The target is a DUF4872 domain-containing protein from Marinomonas primoryensis. Its site is a mostly helical surface of aromatic and aliphatic side chains interspersed with polar ones, and a 63-residue minibinder lies against it with two helices.

Target: MGSPSQVPPNSIAIFRNMYRDFLKEAYELTKLAPISDAYEQFVEIAELWTDVASLLDRAGKHNDECLVNKASDILVELSSKEYLAMKTLEKIA

Starting binder: MINWKEIIKEEKKALKMLKKLRKILKKSKDPKEIAKLIIKDAKKQFKIGEKIKEELEKEIKKK

In silico complex, binder last:
């Protein structure tokens, strides 16, 4: 079996999309403003994760280190955005 | 080389937790309980994201 050591990480994007949608559902049930704010943050966060997953998939297919560097730059931005989203959600508690 | 096996394992745990949160959300009327679980899951996502970032940085440095 030619098992590649670089399996595309589609699940990293899918999970963030599902979490975004879960926040929307949670807001509709709880009406807590911080959840709505976090939902809006996760709209962008999920889009960026989709970009990362696409870049890593293409980098693996083409052995393109430039695409790995681009994904790494986006992850730096994502780290900041996810931290802020966690701070937003902490306002509930 | 990126350790996708370990990362996928952690993503599966996070997905399992998210499925539990949906069930709790449908049954619970306590917003504070729901909020604690949402925050816990968001922290897990953040840790996984940081791990992916670290693995990419290692891959870049291996040049």
């Amino acid at each position: 079996m030619g098992s590649p050591s670089q399996v595309p990480p589609n699940s990293i994007a899918i999970f963030r999309n599902m979490y975004r949608d879960f926040l929307k559902e949670a807001y509709e049930l709880t009406k807590l403003a911080p959840i709505s704010d976090a939902y809006e943050q996760f709209v962008e966060i999920a889009e960026l994760w989709t970009d990362v997953a696409s870049l890593l998939d293409r980098a693996g297919k083409h052995n393109d280190e430039c695409l790995v560097n681009k994904a790494s730059d986006i992850l730096v931005e994502l780290s900041s955005k996810e931290y802020l989203a966690m701070k937003t959600l902490e306002k509930i508690a | 080389m990126i350790n996708w096996k370990e990362i996928i394992k952690e993503e599966k745990k996070a997905l399992k937790m998210l499925k539990k949160l949906r069930k709790i959300l449908k049954k619970s009327k306590d917003p504070k309980e729901i909020a604690k679980l949402i925050i816990k899951d968001a922290k897990k996502q953040f840790k996984i994201g940081e791990k992916i970032k670290e693995e990419l940085e290692k891959e870049i440095k291996k040049k």

Every structure and binding outcome here is a computed prediction, and none is an assay measurement.

Trial 1 is E11→M + A14→V + I38→L + K53→R. In the starting baseline, binder E11 forms a salt bridge with target R16, A14 touches target F15, I38 meets target Y19, F22 and L89, and K53 lies on target L75 and V76. Applied to the baseline, the set is predicted to disfavor binding. No reliable pose emerges, so the cause cannot be located.

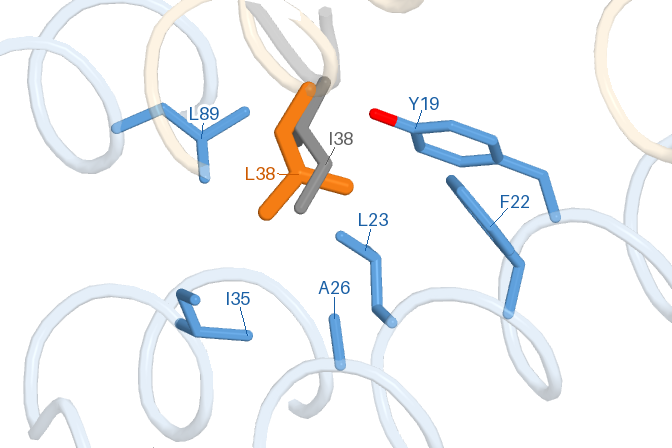
I38→L near target Y19, F22 and L89, with the old side chain gray, the new one orange and target residues blue. The close-ups each come from a single predicted structure, whose polar contacts are dashed; the text counts only contacts that most of the models share.

Trial 2 is E11→W + L18→F + L25→F + Q45→E. Binder E11 and Q45 both engage target R16, while the leucines share target F22. The prediction is a worse binder. Its placement is uncertain, and crowding by the larger rings is only one possible explanation.

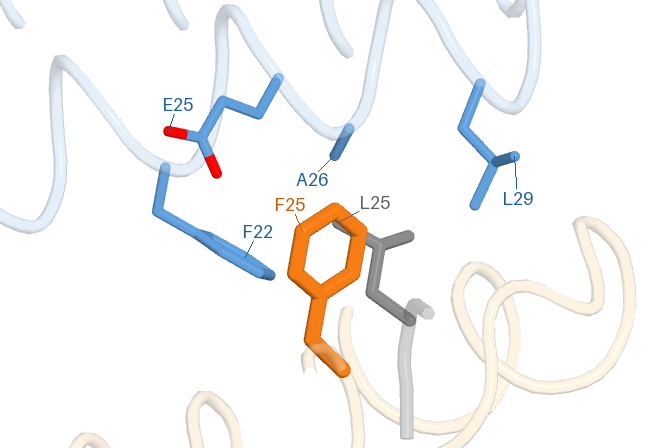
L25→F beside target F22, E25, A26 and L29.

Trial 3 is L25→Y, replacing a first-helix leucine that rests on target F22, E25, A26 and L29. The variant is predicted to perform better than the baseline and is carried forward. Tyrosine stays against target F22 and L29 and adds a hydrogen bond to target E25. A ring bearing a hydroxyl probably suits this mix of nonpolar surface and acid.

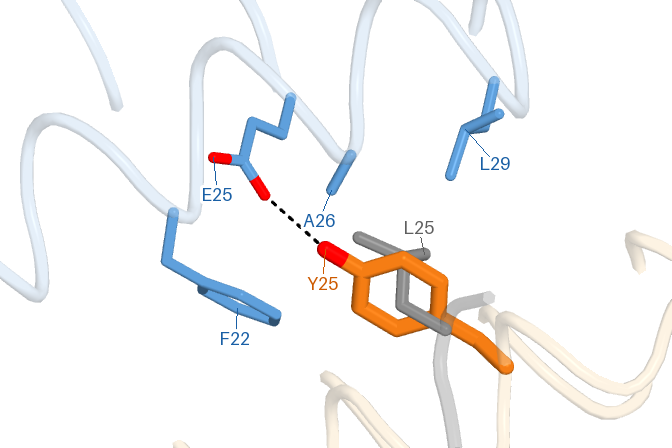
L25→Y beside target F22, E25, A26 and L29.

Trial 4 is L18→F, midway along the first helix, where leucine touches target M18, Y19 and F22. The variant is modelled as a weaker binder than the baseline. The ring also reaches target F15, but binder I2, W4 and V-shaped side chain I39 lose contacts elsewhere, suggesting that the extra bulk disturbs how this baseline sits.

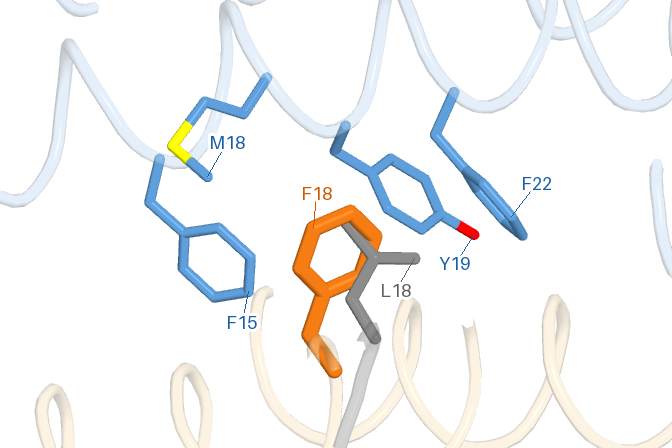
L18→F among target F15, M18, Y19 and F22.

Trial 5 is F46→R, on the second helix, where the ring lies against target E82 and Y83. Predicted binding comes out far weaker than for the baseline. The binder cannot be placed reliably, perhaps because this design depends on the aromatic packing.

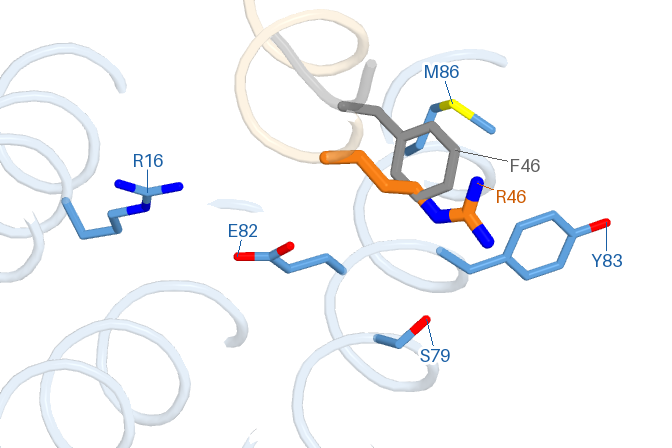
F46→R near target E82, Y83 and M86.

Trial 6 is E11→A + I38→T + E50→D + K53→I. Binder E11 touches target I12 and F15, I38 meets target F22, E50 hydrogen-bonds to target S79, and K53 lies along target L75 and S79. Together the replacements strongly disfavor predicted binding. Shorter side chains may fall short of their partners, but there is no dependable pose to check.

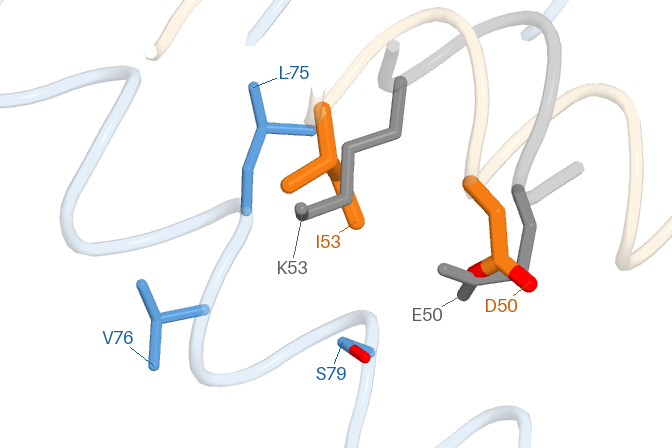
K53→I and E50→D near target L75, V76 and S79.

Trial 7 is E10→K + E11→Q + E50→L + L56→V. Binder E10 has no steady partner, E11 and E50 sit as just described, and binder L56 touches target L75. The computed result is a much worse binder, with no settled pose. Leucine cannot hydrogen-bond to target S79, though that effect is not isolated.

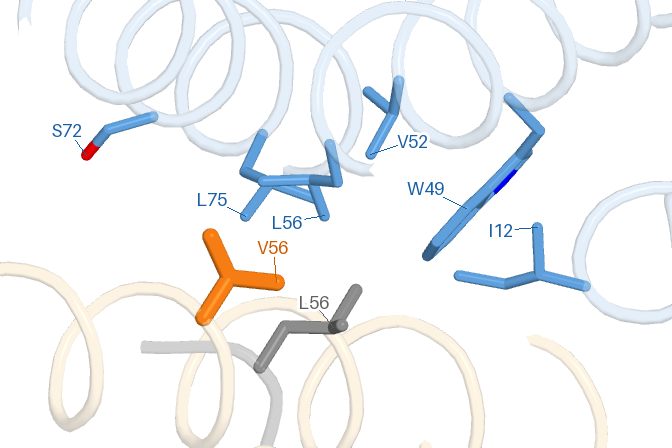
L56→V near target W49, L56 and L75, with the variant laid onto the earlier design's pose.

Trial 8 is D41→N, at a second-helix aspartate that only grazes target Y19. The variant is expected to perform worse than the baseline. The neutral amide settles against target Y19, but binder Q45 loses a hydrogen bond to target R16, and I39 leaves target I92 and A93. Those losses may outweigh the gain.

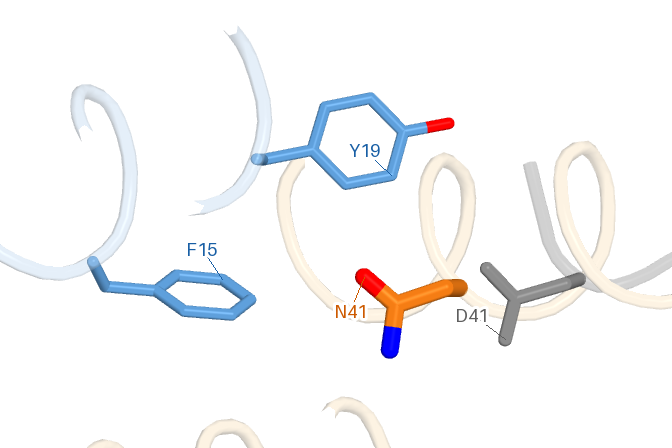
D41→N beside target F15 and Y19.

Trial 9 is E57→R, late in the second helix, where glutamate hydrogen-bonds to target S72 and touches target L75. The variant is a far weaker binder in the prediction. Arginine keeps the packing but not the hydrogen bond, binder E50 comes close to the like-charged target E82, and Q45 loses its bonds to target R16. The charge reversal seems to upset polar contacts well beyond its own position.

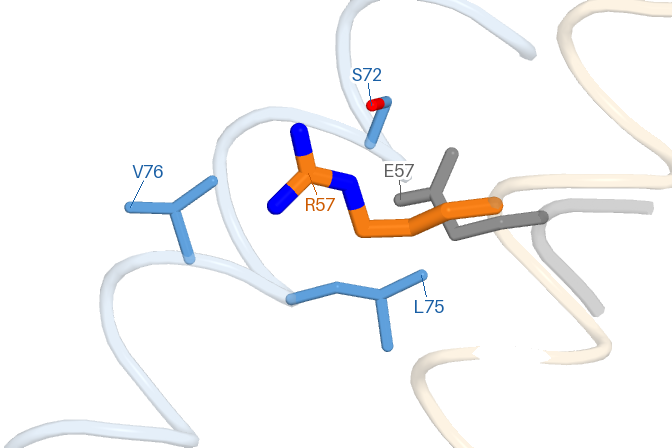
E57→R beside target S72, L75 and V76.

Trial 10 is K43→L + K53→L. Binder K43 brushes target M86 and E90, and K53 rests on target L75 and S79. Modelled binding comes out much weaker than for the baseline. No trustworthy pose results, but removing positive charge near target E82 and E90 could contribute.

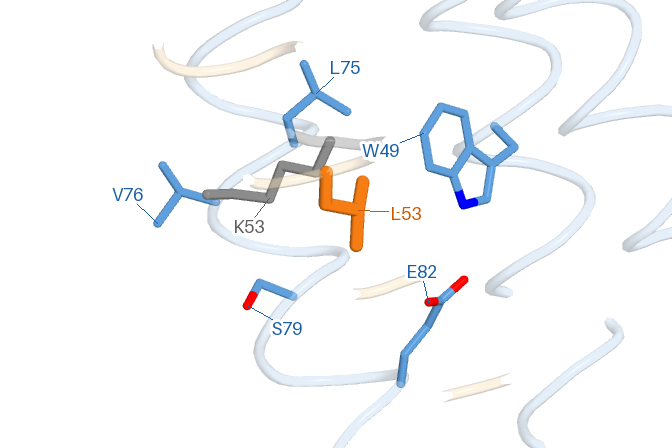
K53→L near target L75, V76, S79 and E82.

Trial 11 is L15→M + F46→R. Binder L15 touches target I14, F15 and M18, and F46 touches target E82 and Y83. Applied to the baseline, the pair is predicted to disfavor binding. Methionine retains target F15 and M18, and arginine lies on target Y83 and M86 without a salt bridge. Binder Q45 loses its hold on target R16 and Y19, a plausible cost.

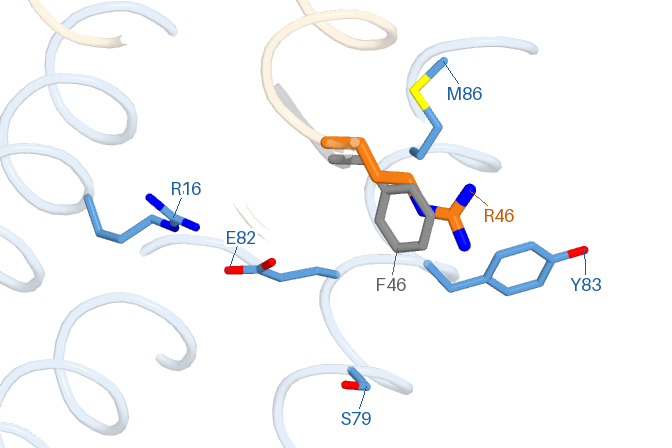
F46→R near target R16, E82, Y83 and M86.

Trial 12 is L18→F + I39→V + F46→R + I60→V. Binder L18 meets target M18, Y19 and F22; I39 meets target I92 and A93; F46 meets target E82 and Y83; and I60 meets target L56 and V68. The prediction is a far better binder, which becomes the baseline.

The pose shifts, and binder R46 forms a salt bridge with target E90, despite the nearby positive charge of target K87. Binder F18 adds target F15, V39 keeps its partners, and V60 has no steady contact. Since L18→F and F46→R each lose alone, the smaller valines may permit a seating that suits them, but no single replacement can take the credit.

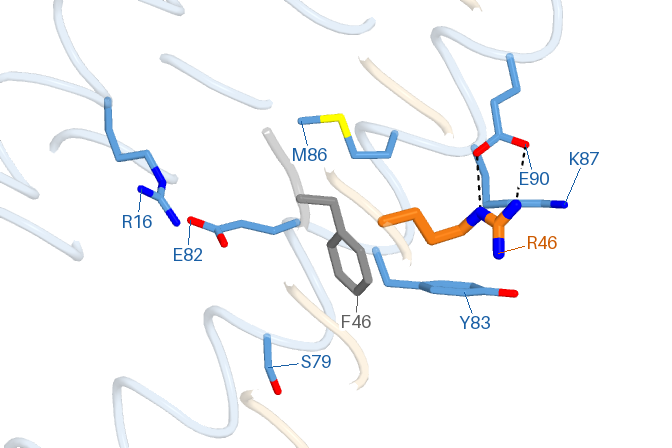
F46→R among target Y83, M86, K87 and E90.

Trial 13 is D41→N + I52→V. Binder D41 now hydrogen-bonds to target Y19, while I52 has no lasting contact. The variant is predicted to outperform the baseline, and both replacements are kept. The pose moves again, with N41 against target Y19, V52 on target W49 and L75, and binder W4 on target P8 and P9. D41→N loses alone in trial 8, so its effect may depend on the background, or valine may supply the gain.

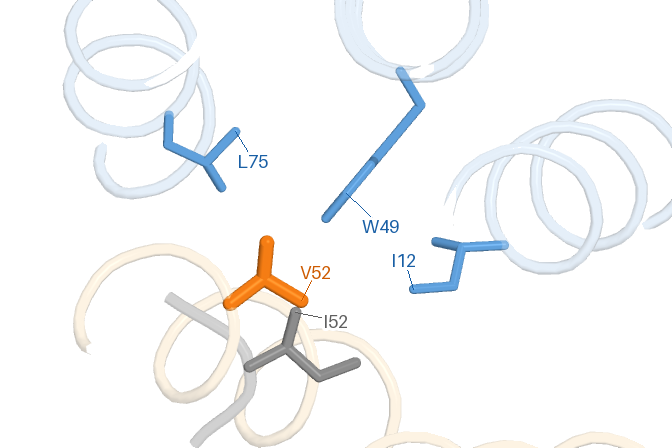
I52→V near target I12, W49 and L75, with the old binder laid onto the new pose.

Trial 14 is L15→M + K53→L. Binder L15 touches target F15, and K53 spans target L75, V76 and S79. The variant is computed to be a weaker binder than the baseline. Methionine adds target M18, and leucine trades target S79 for S72. These contacts do not readily explain the decline.

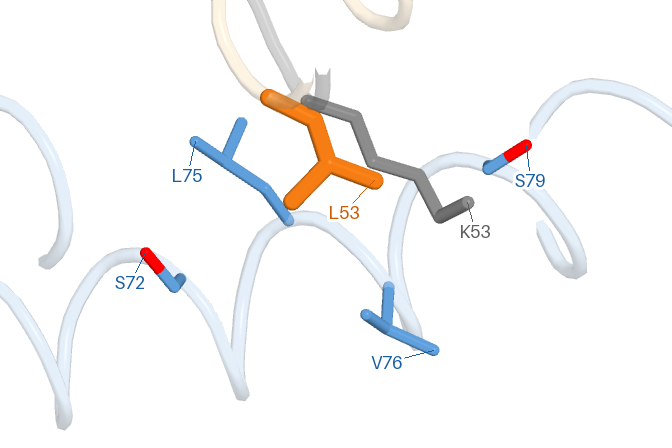
K53→L beside target S72, L75, V76 and S79.

Trial 15 is A14→L + A42→F + E50→H + V52→S. Binder A14 sits on target F15, A42 skims target Y19 and L89, E50 bonds to target S79, and V52 meets target W49 and L75. Predicted binding comes out far weaker than for the baseline. With the pose unresolved, crowding at the alanine sites and lost nonpolar packing remain guesses.

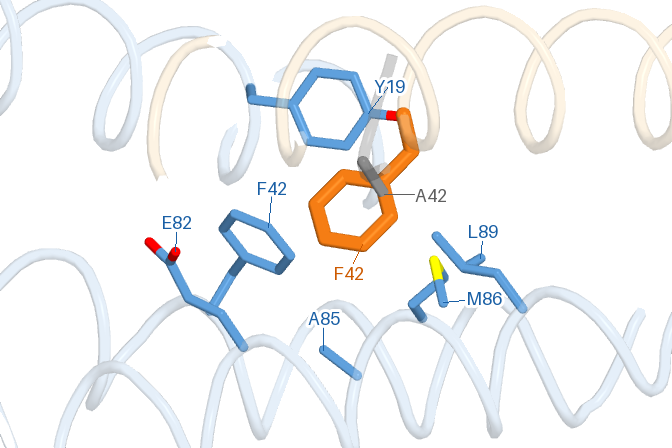
A42→F near target Y19, F42, M86 and L89.

Trial 16 is L21→A + I34→L. Binder L21 leans on target F22, and I34 has no consistent partner. The pair strongly disfavors modelled binding. Alanine loses the contact, L34 picks up target F22, and binder Y25 loses its hydrogen bond to target E25. Reaching that ring from the other helix apparently does not compensate.

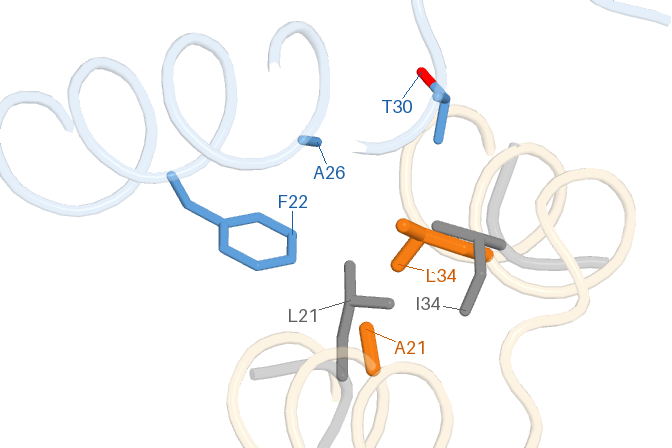
I34→L and L21→A near target F22, A26 and T30.

The best design overall comes from trial 13 and carries L18→F + L25→Y + I39→V + D41→N + F46→R + I52→V + I60→V. It is predicted to bind far better than the start, with a confidently modelled interface.

Final binder: MINWKEIIKEEKKALKMFKKLRKIYKKSKDPKEIAKLIVKNAKKQRKIGEKVKEELEKEVKKK

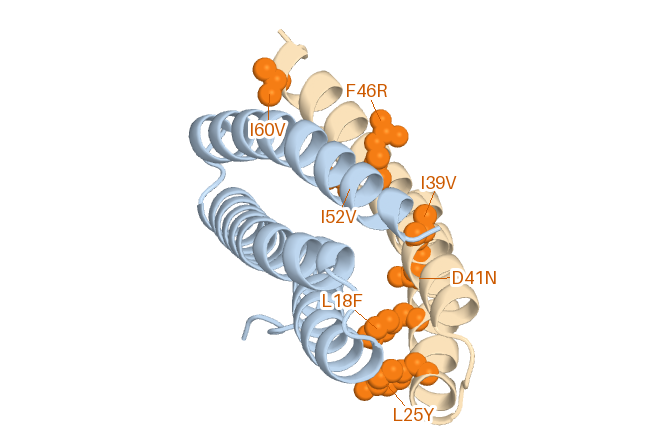
The final complex, with the target pale blue, the binder pale orange and side chains that differ from the start as orange spheres.

The predictions favor nonpolar cover over target F15, Y19 and F22, supplied by binder A14, L15, F18, L21 and I38. They also favor tyrosine at binder position 25, bonded to target E25, the only replacement that improves the design alone. Further along, aliphatic binder V52 and L56 cover target L75, and W4 rests on target P8 and P9. The favored design has binder E11 and Q45 engaging target R16, E50 bonding to target S79, and K43 pairing with target E90.

Binder F18, N41 and R46 are favored only in combination, and R46 ends up lying along target E82, Y83 and M86 without its earlier salt bridge. The predictions argue against arginine at binder position 57. Less directly, since the evidence comes from grouped replacements, they also argue against replacing binder E11, E50 or K53, shrinking L21, or enlarging A14 and A42.